The target is a MarR family winged helix-turn-helix transcriptional regulator from Gammaproteobacteria.

Target sequence: MVKILTKTHQSLLSHFGKIHRVIAKTLETRLSPIGITYQEMRIAGLLMGEQNMTQKALAEKLSVRAATLSIAISKLEAQGLVKRVQSKTDKRVNYLHITPNKKISKVDDILNALEADITRGIPKQDLQITSQVLTKIIDNLQAQQGAQL

Starting minibinder sequence: SELKKILRRLFKEYSKDELRKIFRGLFRMKDMFSPPGAPSAFVSFTEEEMLYLIDRPKEFHEALDKLD

Backbone model:
């Protein structure tokens, strides 16, 4: 009993790391034809989750240096996907707004295809149980951090 | 505000079918990368509300005018 539980527990952390790397690489490959990188997709998702996101706050959330983010934001602005707006009350603050265009509709198609691929051959009941278990694991992690993921 | 300008421009520039895909894509990326329970950047509209309003542009503009 204990050895089985210990192995399963250690295997879960390994699975999470492997799934993350494989999904990130897969998305990078599938997004390339439409000119969107995985990092740019992360940026868009984070901008959708917060009104008045500052460029400084976004760099912190991505764990990247300010210069690295500035290059990515300039590229996204050139693609028409992000708009940078300087604060009227503090000229040192820049707000970032997502300004979506047709490329985002292609992202939906790519995500639908990926979901179909990763769930192929898995019974619906197993997917439902997996979703519930993953939700509990996320809740456990958030309880230790005291806020949000 | 800037978000209201962005939303009004999207409804002017894109067809209903394009808007549905754009909003689904945006909320999918939010679900993947934002913390659980994070508010929508589009003035507290949920995905379901946005998809409903795509077919009702008069109601959409009225809702935007009422937001703080």
């Amino acid at each position: 009993m204990v050895k089985i539980l210990t192995k399963t527990h250690q295997s879960l952390l390994s699975h999470f790391g492997k799934i993350h790397r494989v999904i990130a690489k897969t998305l990078e490959t599938r997004l390339s034809p439409i000119g969107i990188t995985y990092q740019e997709m992360r940026i868009a998702g984070l901008l959708m989750g917060e009104q008045n996101m500052t460029q400084k706050a976004l760099a912190e959330k991505l764990s990247v240096r300010a210069a690295t983010l500035s290059i990515a934001i300039s590229k996204l602005e050139a693609q028409g996907l992000v708009k940078r707006v300087q604060s009227k009350t503090d000229k040192r603050v820049n707000y970032l707004h997502i300004t979506p265009n047709k490329k985002i509709s292609k992202v939906d198609d790519i995500l639908n295809a990926l979901e179909a691929d990763i769930t192929r051959g898995i019974p619906k009941q197993d997917l439902q149980i997996t979703s519930q278990v993953l939700t509990k694991i996320i809740d456990n992690l958030q309880a230790q951090q005291g806020a949000q993921l | 505000s800037e978000l209201k300008k962005i939303l009004r421009r999207l409804f002017k520039e894109y067809s209903k079918d394009e808007l549905r895909k754009i909003f689904r894509g945006l909320f999918r990326m939010k679900d993947m990368f934002s913390p659980p329970g994070a508010p929508s950047a589009f003035v507290s509209f949920t995905e379901e509300e946005m998809l409903y309003l795509i077919d009702r542009p008069k109601e959409f503009h009225e809702a935007l005018d009422k937001l703080d």

All structures and binding effects described here are computed predictions, not measurements.

## Trial 1: M29F

Binder M29, in helix 2, packs against target M41, A44, I104 and V107. The predicted effect of M29F on binding is neutral, so the starting design remains the parent sequence. The ring keeps most of these neighbors but trades target I104 for L31, suggesting that either hydrophobic side chain suits this nonpolar patch.

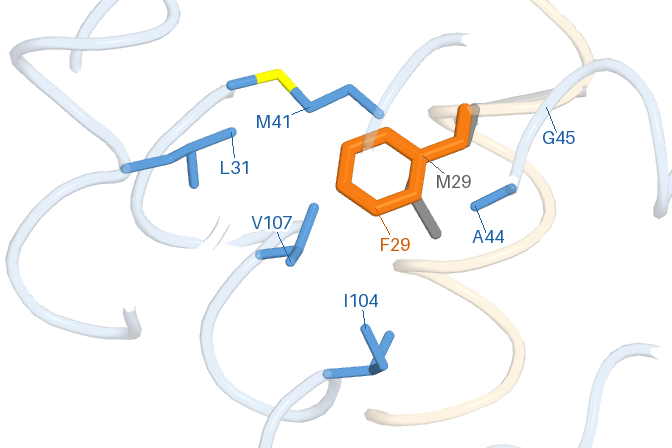
M29F with the old side chain in gray, the new one in orange, and target residues including L31, M41, A44 and V107 in blue. Here and below, any dashes link polar atoms that lie close in one sampled model; the text goes by what most predictions agree on, which may be fewer bonds.

## Trial 2: P36H

Binder P36 is a loop residue that grazes target Q142 and L149. On a quick computational pass, P36H seems binding-neutral, and it is not kept. Histidine only brushes target Q142, so probably little depends on either side chain.

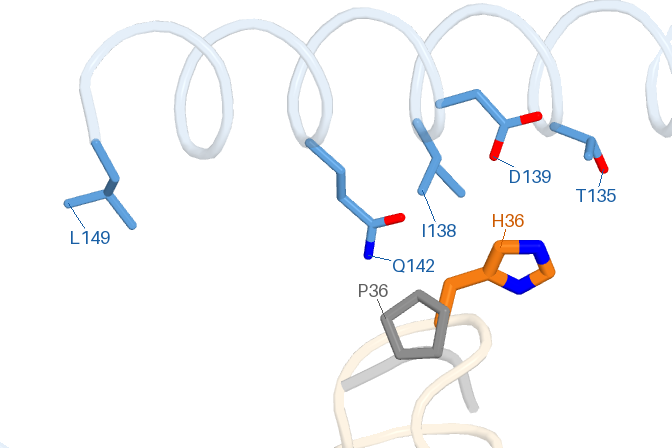
P36H with target I138, D139, Q142 and L149.

## Trial 3: K21R+L26E

In binder helix 2, K21 rests on target S105 and forms a salt bridge with D109, while L26 packs against target M48, I98, P100 and I104. One would expect the K21R+L26E variant to bind more weakly than the parent sequence, and both changes are dropped.

Binder R21 reproduces the lysine's contacts, but E26 retains only target M48, which binder F27 and F42 no longer pack against. The likely cost is a negative charge in nonpolar surroundings, although the changes are not tested separately.

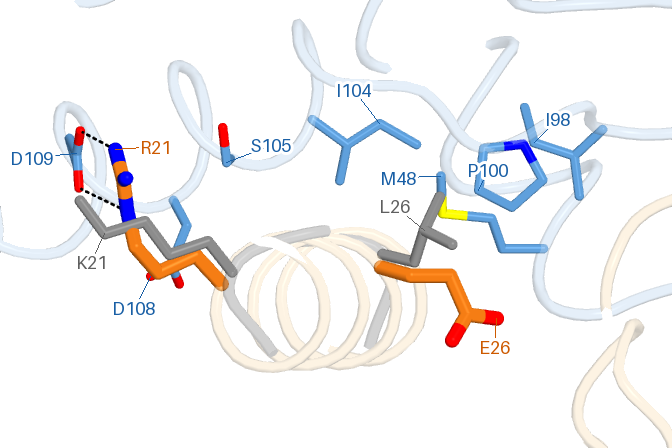
K21R+L26E with target M48, I98, P100, I104, S105 and D109.

## Trial 4: F33Y

Binder F33, in helix 2, lies against target Y38, M41, R42 and G45. With F33Y, the binder's modelled hold on the target is essentially unchanged, and phenylalanine stays. Tyrosine preserves the packing and adds a hydrogen bond to target Y38. That bond may merely repay the cost of taking the hydroxyl out of water.

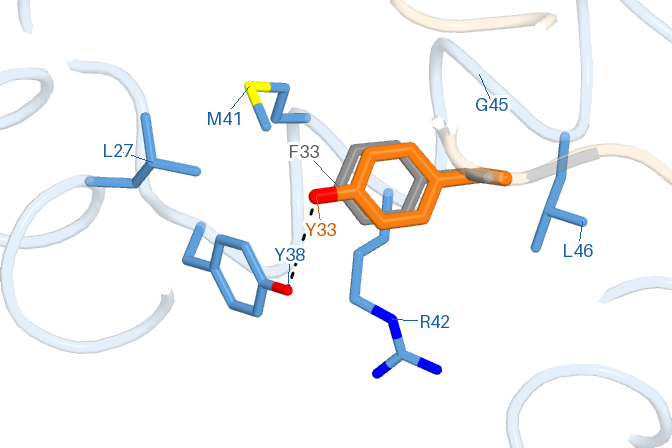
F33Y with target Y38, M41, R42 and G45.

## Trial 5: P39H+L53Y

Binder P39, in a loop, skims target M48, G49 and E50, while L53, in helix 3, has no lasting contact with the target. Predicted affinity for the P39H+L53Y variant goes up, and both changes enter the parent sequence.

The contacts do not explain the gain: binder H39 skims the same residues, and Y53 forms no stable contact either. An effect on the binder's own shape is possible, but neither change can be credited alone.

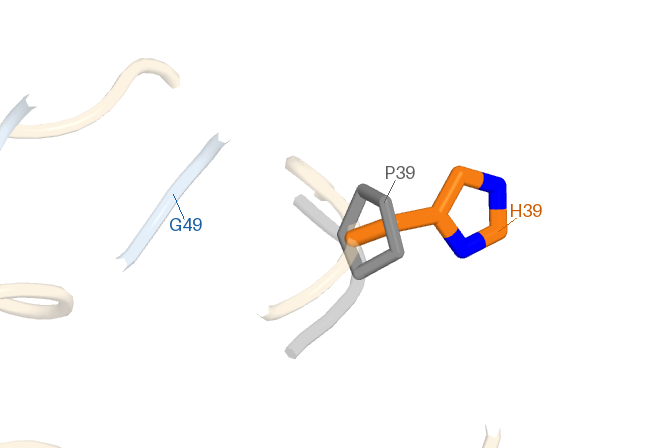
P39H with target G49.

## Trial 6: A38T+A41Q

In the binder's loop, A38 sits against target G49, while A41 packs on target E50 and makes a backbone-to-backbone hydrogen bond with M48. The computed binding result for A38T+A41Q is parity with the parent sequence, and neither change is kept.

Binder Q41 preserves the backbone bond, packs against target M48, H97 and I98, and hydrogen-bonds to the I98 backbone. However, binder T38 has only a faint contact with target G49, and binder L26 loses target I98. These gains and losses may cancel.

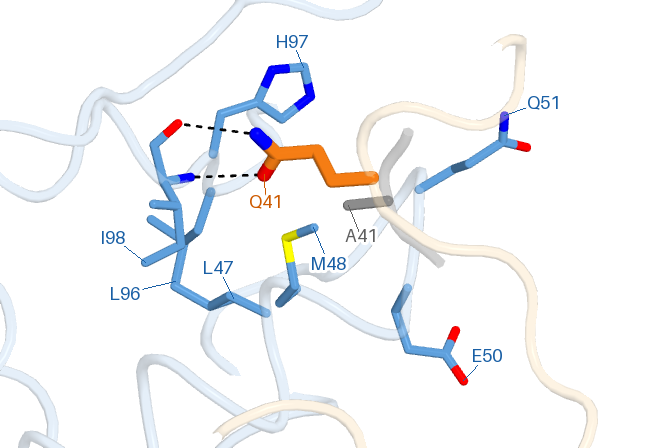
A41Q with target M48, E50, H97 and I98.

## Trial 7: I22S

Binder I22, in helix 2, packs against target N101 and I104. The predicted effect of I22S on binding is negative, so isoleucine stays. Serine still touches target I104 and hydrogen-bonds to the N101 backbone, but that bond apparently cannot make up for the lost hydrophobic bulk.

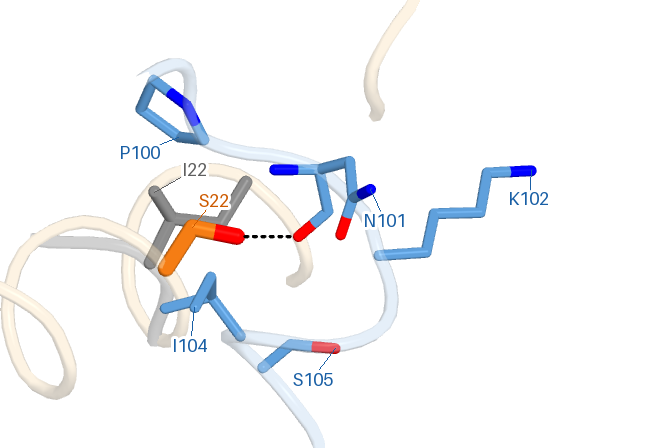
I22S with target P100, N101 and I104.

## Trial 8: E18D

In the parent sequence, E18 of helix 2 makes only glancing contact with target S105. A quick computational pass suggests that E18D is binding-neutral, and it is not adopted. The shorter acid forms a salt bridge with target K102, while binder K21 loses its bridge to target D109 and nearby packing shifts. The exchange of one ion pair for another may explain the tie.

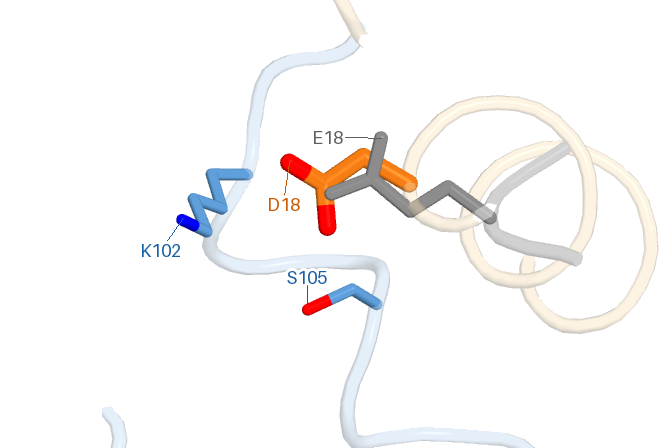
E18D with target K102 and S105.

## Trial 9: K30R

Binder K30, in helix 2, lies against target M48 and G49. One would expect the K30R variant to bind about as tightly as the parent sequence, which keeps its lysine. Arginine makes the same contacts, probably because both residues offer a long aliphatic stem for packing.

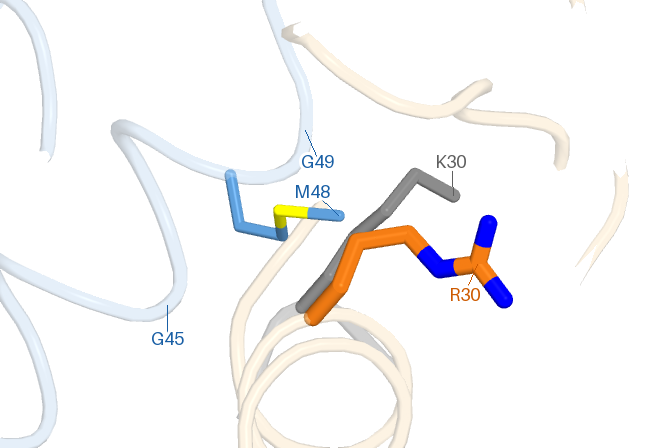
K30R with target M48 and G49.

## Trial 10: G25R+M32L

In binder helix 2, G25 lightly contacts target I104 and D108, and M32 packs against target M41 and L111. With G25R+M32L, the predicted hold on the target loosens drastically, and both changes are rejected.

The variant cannot be placed reliably on the target, so there are no new contacts to interpret. Glycine may let the helix approach more closely than arginine allows, but branched leucine could also fit poorly where flexible methionine sat.

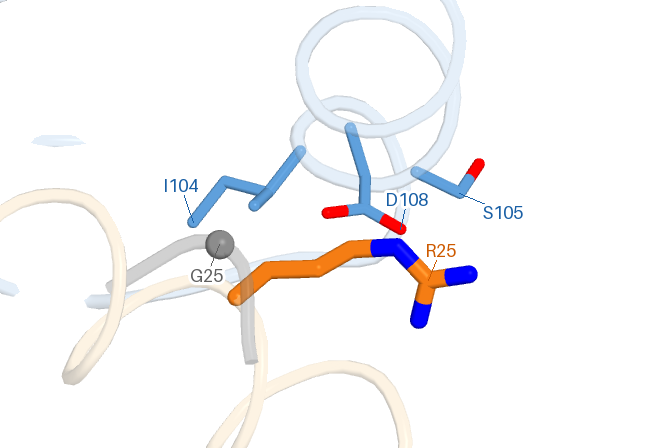
G25R with target I104, S105 and D108.

## Trial 11: V43F

Binder V43 is a loop residue with no persistent target contact. Predicted affinity for the V43F variant rises, and the change joins P39H+L53Y in the parent sequence. The ring only grazes target Q51, which hardly explains the gain. It may instead help to settle the binder's loop.

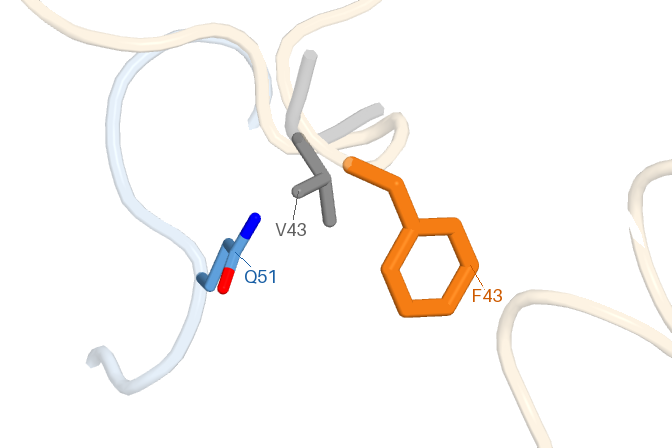
V43F with target Q51.

## Trial 12: F33W+S40D

Binder F33 packs against target Y38, M41, R42 and G45, while S40, in the loop that follows, brushes target M48 and Q51. For F33W+S40D, the computed binding result is a large loss relative to the parent sequence, and neither change is kept.

Binder W33 loses target M41, and D40 makes no lasting target contact. Although a few contacts appear elsewhere, binder A41 loses both its packing and its backbone bond with target M48. Tryptophan may be too bulky for a site that accepts tyrosine, or aspartate may displace the loop; this trial cannot separate the two.

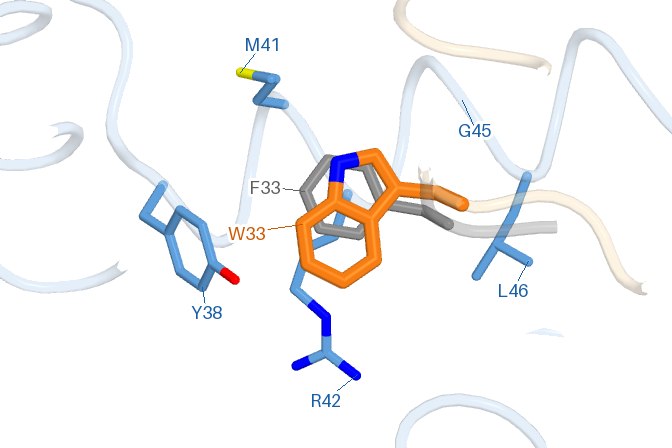
F33W with target Y38, M41, R42 and G45.

## Trial 13: S44G

Binder S44, in the same loop, has a marginal contact with target Q51. The predicted effect of S44G on binding is positive, and the parent sequence takes it on. Glycine has no stable target contact, so the contacts offer no explanation. Its backbone freedom may allow a less strained loop.

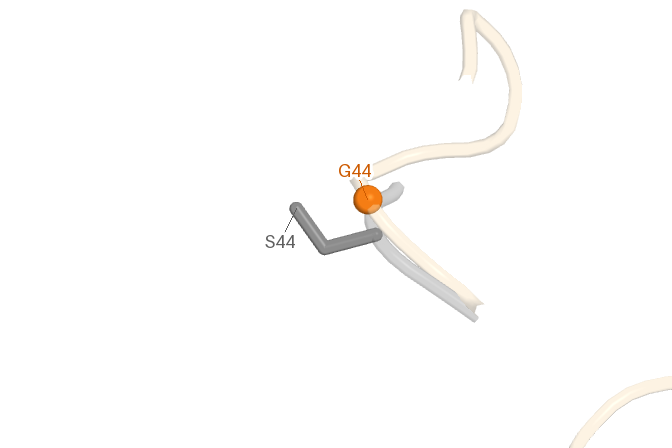
S44G, with no target residue near enough to be drawn.

## Trial 14: L3K+R28Q

Binder L3, in helix 1, packs against target Q51 and H97. Binder R28, in helix 2, forms a salt bridge with target D108, hydrogen-bonds to the D108 backbone and to N112, and rests on L111. On a quick computational pass, L3K+R28Q seems to hurt binding badly, and both changes are discarded.

Binder Q28 still touches target L111 and hydrogen-bonds to D108 and N112, but cannot form the salt bridge. Binder K3 keeps target H97 and swaps packing on Q51 for a hydrogen bond to its backbone. Binder A41 again loses its backbone bond with target M48. The missing ion pair is a plausible cause, though the lysine may contribute too.

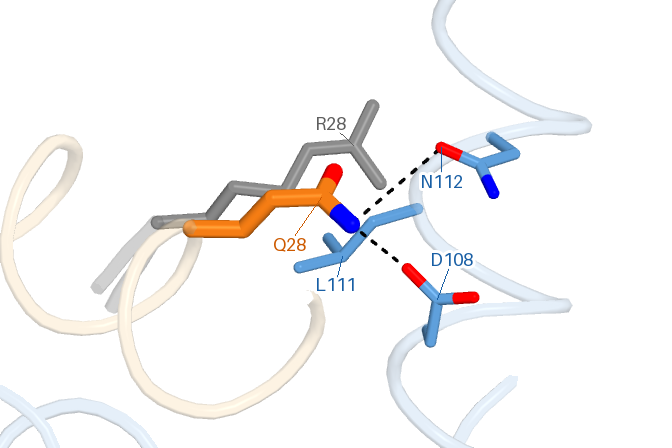
R28Q with target D108, L111 and N112.

## Trial 15: E2P+F27Q

Binder E2, in helix 1, packs against target K83 and V85 and forms a salt bridge with K83. Binder F27, in helix 2, lies on target M48. One would expect the E2P+F27Q variant to bind far more weakly than the parent sequence, and it is not carried forward.

Neither new residue holds a contact with the target, and binder L3 loses target Q51. Removing an ion pair and an aromatic contact together probably accounts for the drop, in unknown shares.

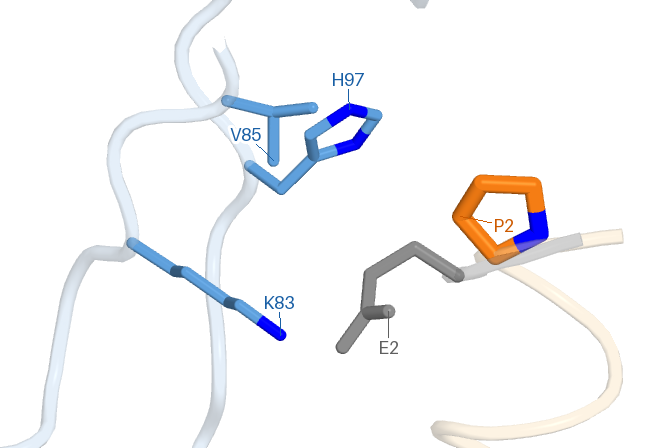
E2P with target K83, V85 and H97.

## Trial 16: L26Q

Binder L26 packs against target M48, I98, P100 and I104. With L26Q, the modelled hold on the target stays about the same, and leucine is retained.

Glutamine keeps target M48, I98 and P100 and hydrogen-bonds to the A44 backbone, which may offset the loss of target I104 by both this residue and binder I22. Since a neutral polar residue is tolerated, any harm from L26E in trial 3 more likely comes from charge than from polarity alone.

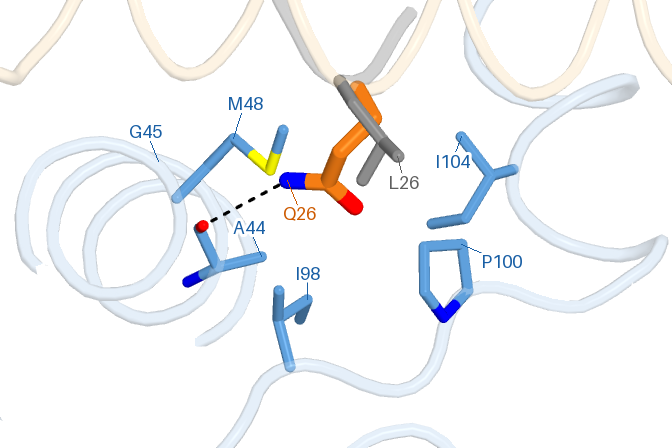
L26Q with target A44, M48, I98, P100 and I104.

## The resulting design

The best design carries P39H+L53Y+V43F+S44G. Its predicted binding is far better than that of the starting design, and its interface is modelled with confidence.

Final sequence: SELKKILRRLFKEYSKDELRKIFRGLFRMKDMFSPPGAHSAFFGFTEEEMLYYIDRPKEFHEALDKLD

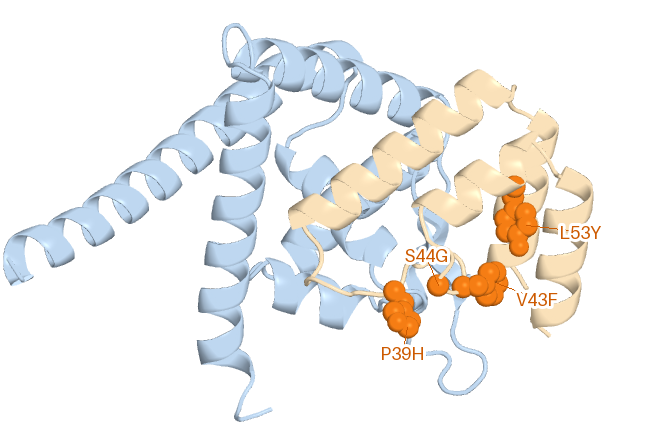
The final complex, with the target in pale blue, the binder in pale orange and the side chains that differ from the start as orange spheres.

## What the predictions favor

The predictions favor a largely hydrophobic face on binder helix 2. Binder I22, L26, F27, M29, M32 and F33 cover a target surface that includes M41, A44, M48, I98, P100, I104, V107 and L111. Position 22 prefers isoleucine's bulk to serine. Position 26 accepts leucine or glutamine, 29 methionine or phenylalanine, and 33 phenylalanine or tyrosine, while lysine and arginine serve equally at 30.

Around that face, the best design pairs binder R28 with target D108, binder K21 with target D109, and binder E2 with target K83. It also keeps the backbone bond from binder A41 to target M48, which is missing in two of the large predicted losses. Additional hydrogen bonds do not by themselves improve predicted binding.

The changes to avoid are I22S and the pairs K21R+L26E, G25R+M32L, F33W+S40D, L3K+R28Q and E2P+F27Q. Blame within each pair is uncertain, but the cautious choice is to keep binder position 25 small, 26 uncharged, 27 aromatic, 28 positive and 2 acidic, with nothing larger than tyrosine at 33.

All the predicted gains come from positions that had little or no target contact: binder H39 and Y53 together, F43 and G44. The predictions thus favor preserving the helix 2 contacts while varying the loop that follows.